Biochemist: The target is a LytR C-terminal domain-containing protein from Sphingomonas sp. HDW15A, possibly just one domain of it.

Its sequence is: MTREADSTIHAPLRILNAARVQGIAARTRNLLAAKGIGQADIGNAPARREKSELHYSKLDAERARALARKLPFKVMLVERSGPLTLLVGRNAAP

The starting binder is an antibody Fv: VH: EVQLVQSGAEVKKPGDSLKISCKGSGYTFTNYAIGWVRQKPGKGLEWMGIINPGNSKTRYSPSSLGQVSISVDKSISTAYLQWSSLKASDTAMYYCARDDDEVDEIQYDTGYAYWGQGTLVTVSS VL: QSVLTQPPSVSAAPGQKVTISCSGSNSNIGALVVSWYQQLPETAPKLLIYENNKRPSGIPDRFSGSKSGTSATLGITGLQTGDEADYYCGTADDSLEALVFGTGTKVTVL

Which site are we discussing?

Structural biologist: It includes the target's loop residues A19, R20 and P46 through E50, strand residues N44, E53, M76 and V78, and R90 in a helix. Numbering runs sequentially along each chain, without an antibody scheme. Every structure and outcome here is computed, and none is measured. Each design is made from the best so far, which we call the template.

Biochemist: Does heavy-chain D109Y + light-chain K54E weaken the interaction?

Structural biologist: Yes, it is predicted to. CDR-H3 trades an acid for an aromatic ring, and a charge reverses in CDR-L2. Neither this design nor the template can be placed reliably on the target, so contacts cannot explain the loss.

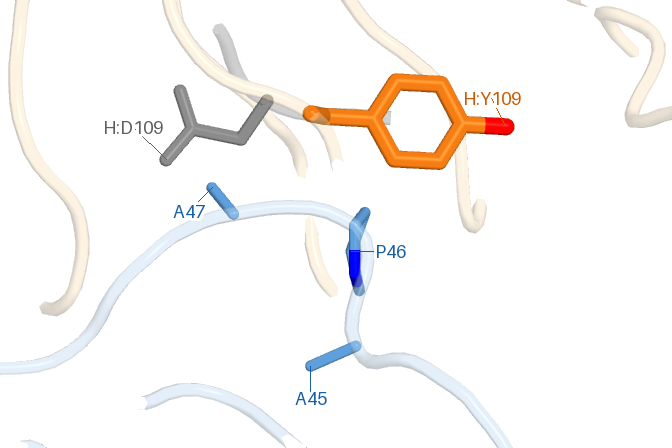
Heavy-chain D109Y near target A45, P46 and A47, with the old binder overlaid on the new pose, the old side chain gray, the new one orange and target residues blue. Throughout, dashed lines are the polar contacts of just the one model drawn; the text goes by what most predictions agree on, which may be fewer bonds.

Biochemist: How does heavy-chain D109F + light-chain L32W stack up against the template?

Structural biologist: Behind it in predicted binding. Aromatic side chains in CDR-H3 and CDR-L1 offer more nonpolar surface to bury, but no dependable binding arrangement emerges.

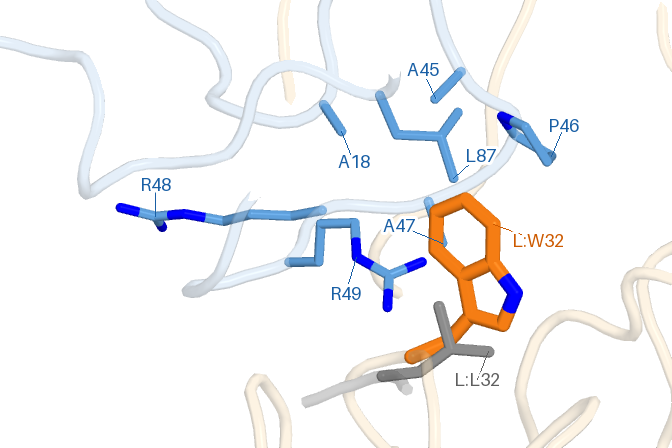
Light-chain L32W with target residues including P46, A47, R48 and R49.

Biochemist: Following light-chain L32N + V33I, how does the binder compare?

Structural biologist: It is expected to bind worse than the template. One CDR-L1 residue turns polar and its neighbour grows slightly. The placement stays uncertain, and so does the cause.

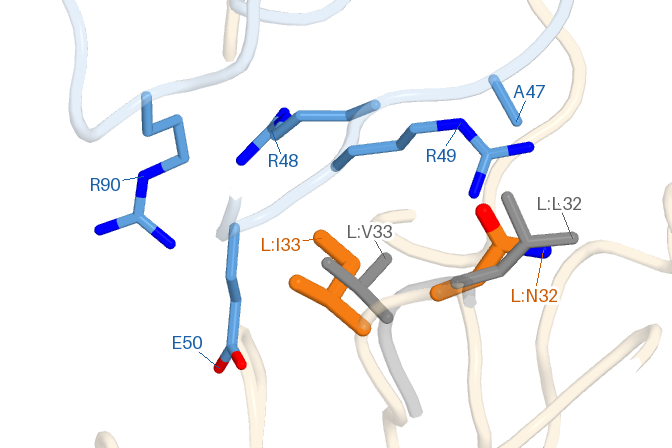
Light-chain L32N + V33I with target A47 through E50 and R90.

Biochemist: Does light-chain N52K + A92R reduce affinity?

Structural biologist: Yes, computed affinity decreases. Both edits add positive charge, in CDR-L2 and CDR-L3. That might suit an arginine-rich site poorly, though there are no trustworthy contacts to confirm it.

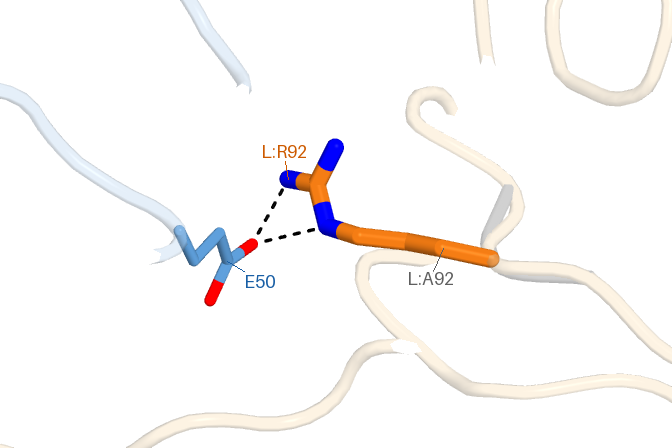
Light-chain A92R and target E50, with the old binder overlaid on the new pose.

Biochemist: Does heavy-chain D109Y + light-chain A31Q weaken the interaction?

Structural biologist: Yes, the modelled interaction weakens, again without a settled orientation. Each design that replaces heavy-chain D109 with an aromatic residue has fallen behind. That hints that the aspartate is useful, but another edit always accompanies its removal.

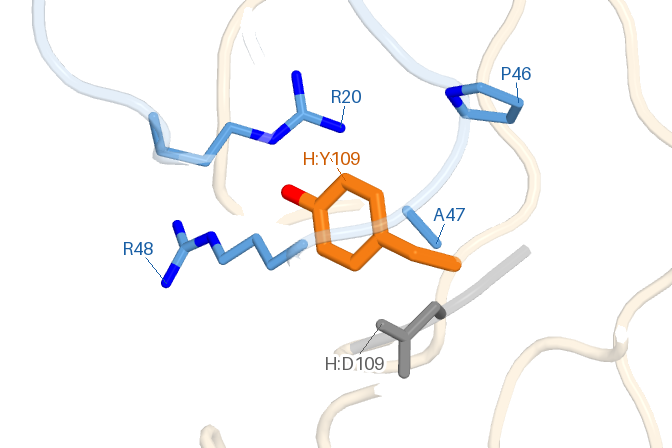
Heavy-chain D109Y with target R20, P46, A47 and R48.

Biochemist: Where does heavy-chain Q107W + Y108K stand against the template?

Structural biologist: Behind it, by prediction. CDR-H3 gains a bulky ring at one position and swaps a ring for a positive charge at the next. The geometry is too uncertain to blame either.

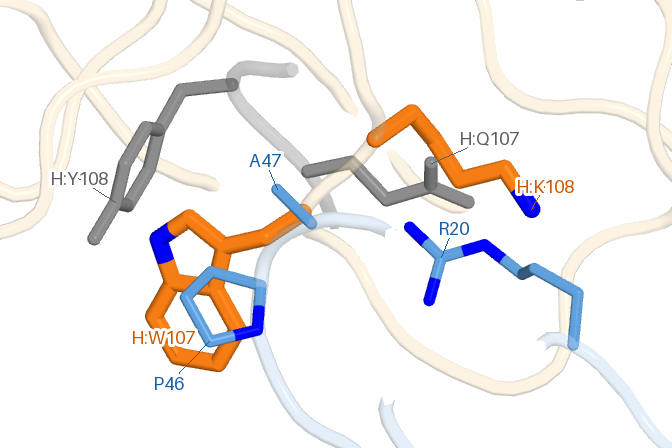
Heavy-chain Q107W + Y108K with target R20, P46 and A47.

Biochemist: After heavy-chain D101A + light-chain D94N, how does binding compare?

Structural biologist: It is predicted to be worse, so the starting Fv remains the template. Each edit removes a negative charge, which could lessen attraction to the target's arginines. That inference rests on chemistry, since the complex is still poorly defined.

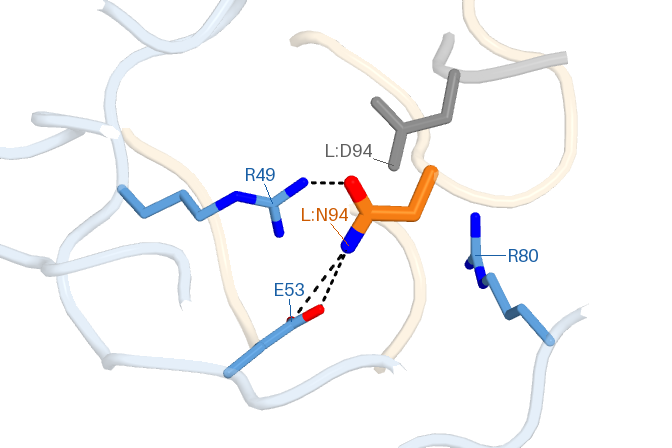
Light-chain D94N with target R49, E53 and R80.

Biochemist: Does light-chain A31R + N52T reduce affinity?

Structural biologist: No, predicted affinity rises sharply, and this becomes the template. The Fv now takes up a credible position on the target. In CDR-L1, R31 forms a salt bridge with target E53 and lies against target M76, although it also comes near the like-charged target R49. In CDR-L2, T52 hydrogen-bonds to target E50. Arginine can reach surface that alanine cannot, and threonine offers a hydroxyl on a compact, branched side chain. Either or both could account for the gain.

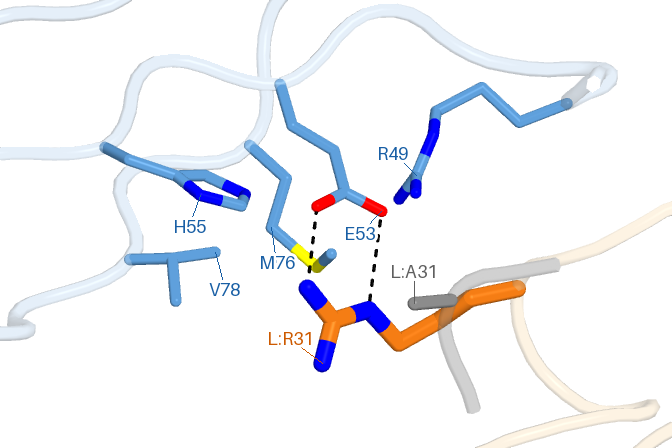
Light-chain A31R with target R49, E53, H55, M76 and V78.

Biochemist: Does heavy-chain G111Y + light-chain L32Y weaken the interaction?

Structural biologist: Yes, the prediction is far weaker, and the template stays. In the template, heavy-chain G111 just grazes target R48, and light-chain L32 rests against target R49. With both tyrosines, the defined binding arrangement disappears. Perhaps there is too little room for a ring at one or both positions.

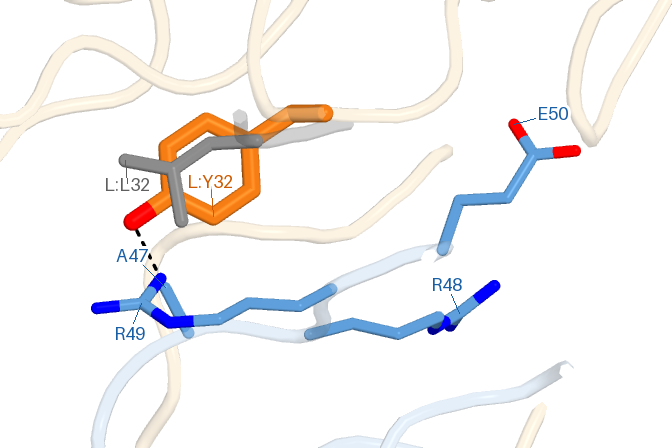
Light-chain L32Y with target A47, R48, R49 and E50.

Biochemist: How does heavy-chain D101Q + light-chain R31Y stack up?

Structural biologist: Roughly level in computed binding, so neither edit is kept. Heavy-chain D101 forms salt bridges with target R20 and R48. Glutamine loses those, but stays against R20 with a hydrogen bond involving backbone, while heavy-chain D100 picks up a bridge to target R48. Light-chain Y31 gives up the bridge to target E53, but avoids the repulsion from target R49, keeps contact with target M76 and adds a backbone-to-backbone hydrogen bond with target E50. The gains and losses plausibly cancel.

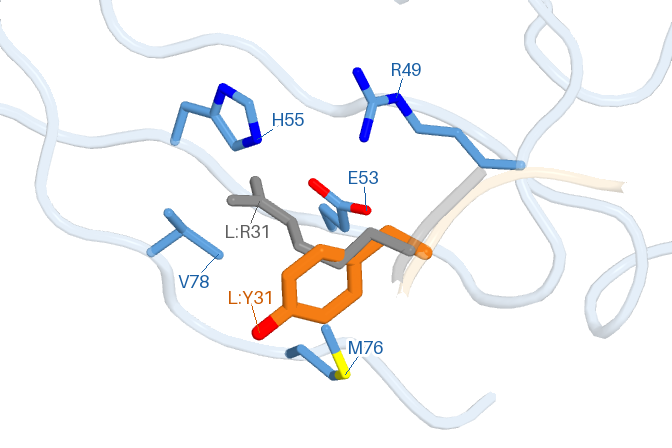
Light-chain R31Y with target R49, E53, H55, M76 and V78.

Biochemist: Following heavy-chain T110D + light-chain D94E, how does the binder compare?

Structural biologist: It is predicted to bind better, and becomes the template. In CDR-L3, D94 pairs with target R49 but sits close to the negative target E53. The longer glutamate keeps the salt bridge without that unfavourable approach. Heavy-chain position 110 only brushes target R48 before and after, though an acid may suit its positive surroundings. Elsewhere, heavy-chain D99 gains a salt bridge to target R48, and light-chain L32 gains contact with target A47. Better charge matching is a likely reason, with neither edit isolated.

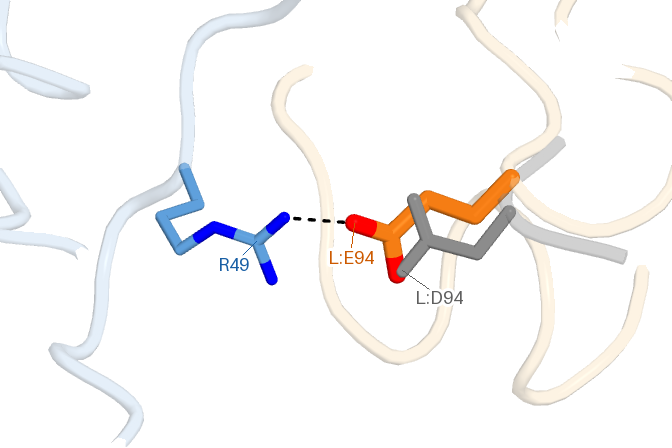
Light-chain D94E with target R49.

Biochemist: Does heavy-chain Q107F + light-chain E94Q reduce affinity?

Structural biologist: Yes, modelled affinity drops, and both edits are discarded. At heavy-chain 107, glutamine lies against target R20, whereas phenylalanine meets target P46. Light-chain Q94 has glutamate's length without its charge, so the salt bridge to target R49 becomes a hydrogen bond. The bridge from heavy-chain D99 to target R48 also goes. Together with the earlier light-chain D94N design, this suggests that charge matters at that position, although both carry a second edit.

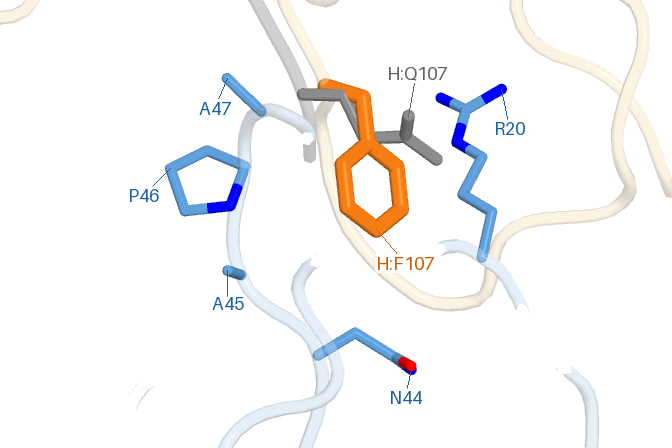
Heavy-chain Q107F with target R20 and N44 through A47.

Biochemist: Does light-chain V33R + T52Y weaken the interaction?

Structural biologist: Yes, greatly in the prediction, so the template holds. Light-chain V33 nestles against target R48, R49 and E50, and its backbone hydrogen-bonds to that of R48. Arginine still touches R48, but loses the rest and brings positive charge near target R48 and R90. Light-chain Y52 loses threonine's hydrogen bond to target E50 and finds no lasting partner. Light-chain E51 also loses its salt bridge and packing with target R48, and heavy-chain D109 its backbone bond to target P46. Repulsion and added bulk probably unsettle the fit along this target loop.

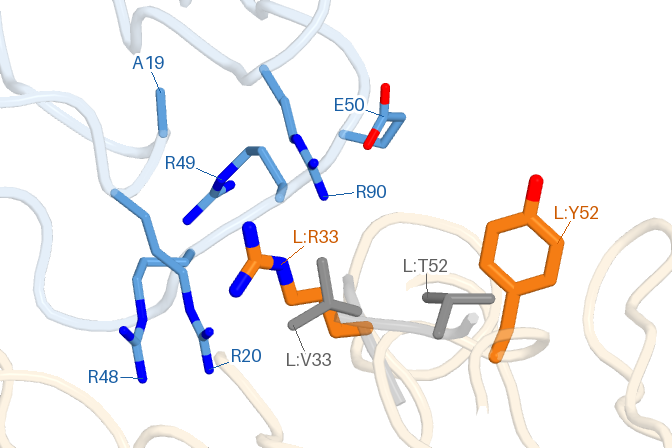
Light-chain V33R + T52Y with target residues including R48, R49, E50 and R90.

Biochemist: How does heavy-chain Q107R + light-chain R31A fare against the template?

Structural biologist: It falls behind in predicted binding and is not kept. Heavy-chain 107 shifts its contact from target R20 to target P46 and adds positive charge. Light-chain A31 only skims target R49, losing arginine's salt bridge with target E53 and its contact with target M76. A longer side chain that reaches M76 may help, as the tyrosine design also suggests, but the heavy-chain edit could contribute to the loss.

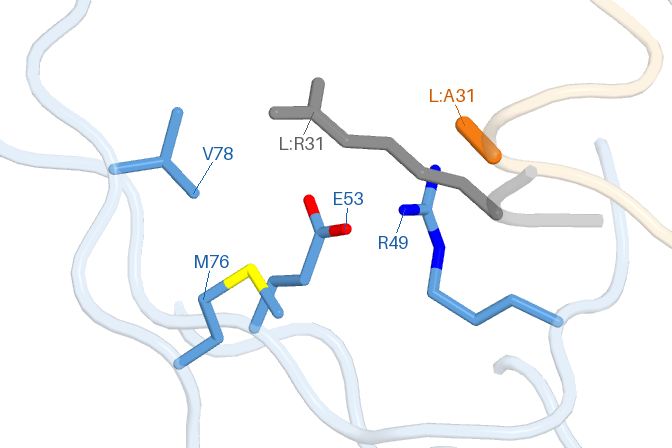
Light-chain R31A with target R49, E53, M76 and V78.

Biochemist: Following heavy-chain G111N + light-chain L99T, how does binding compare?

Structural biologist: It is computed to be better, and both edits are kept. In this template, heavy-chain G111 has no persistent target contact, while asparagine settles against target R48. Light-chain 99, in CDR-L3, has no consistent contact as either residue. Heavy-chain Q107 gains contact with target P46, while target R48 loses its bridge to heavy-chain D99 and its packing with heavy-chain D109. Asparagine may fill a space too small for tyrosine, but an indirect effect of the light-chain edit is also possible.

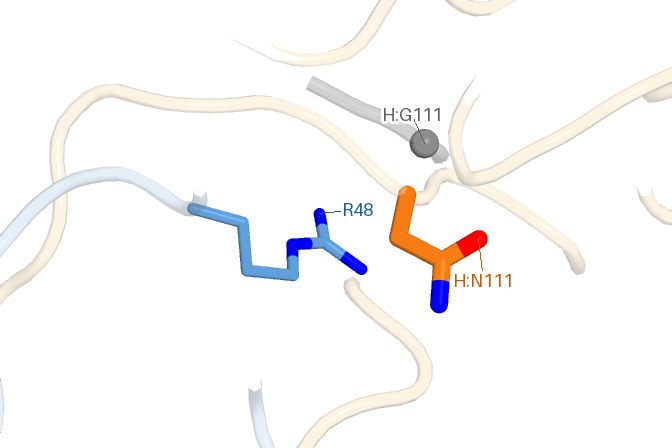
Heavy-chain G111N with target R48.

Biochemist: Which design is best overall?

Structural biologist: That one, carrying heavy-chain T110D + G111N and light-chain A31R + N52T + D94E + L99T. Its predicted binding is far better than that of the starting Fv, with moderate confidence in the interface.

Its sequence is: VH: EVQLVQSGAEVKKPGDSLKISCKGSGYTFTNYAIGWVRQKPGKGLEWMGIINPGNSKTRYSPSSLGQVSISVDKSISTAYLQWSSLKASDTAMYYCARDDDEVDEIQYDDNYAYWGQGTLVTVSS VL: QSVLTQPPSVSAAPGQKVTISCSGSNSNIGRLVVSWYQQLPETAPKLLIYETNKRPSGIPDRFSGSKSGTSATLGITGLQTGDEADYYCGTADESLEATVFGTGTKVTVL

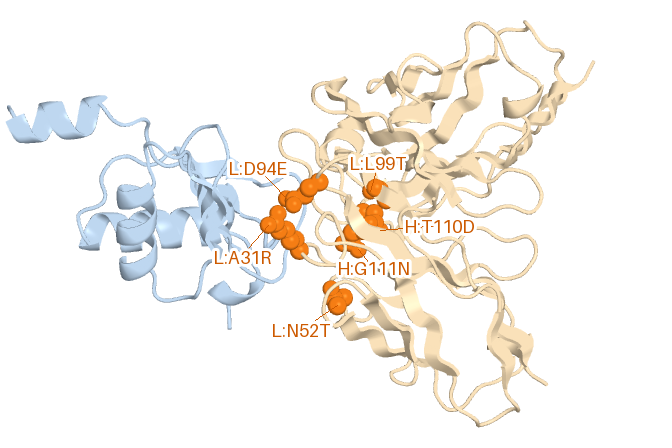
The whole final complex, with the target pale blue, the binder pale orange and side chains that differ from the start as orange spheres.

Biochemist: So what does this target want from a binder?

Structural biologist: The predictions favor acids facing its arginines. Heavy-chain D101 and D109 pair with target R20 and R48, light-chain E51 with target R48 and R90, and light-chain E94 with target R49. Heavy-chain D101 may be replaceable when a neighbouring acid steps in. The target's own acids take positive or hydroxyl partners: light-chain R31 for target E53, and light-chain T52 and framework K67 for target E50.

They also favor a close fit along the target's P46 to E50 loop. Heavy-chain Y108 and D109 bond backbone to backbone with target P46, as light-chain V33 does with target R48, while heavy-chain D104 hydrogen-bonds to nearby target N44. Modest side chains suit this stretch: leucine and valine at light-chain 32 and 33, and asparagine at heavy-chain 111.

Since the edits come in pairs, advice on single positions is tentative. Still, the predictions argue against large rings at light-chain 32 and 52 or heavy-chain 107, 109 and 111, against neutralizing light-chain 94, and against positive charge at light-chain 33, beside target R48 and R90.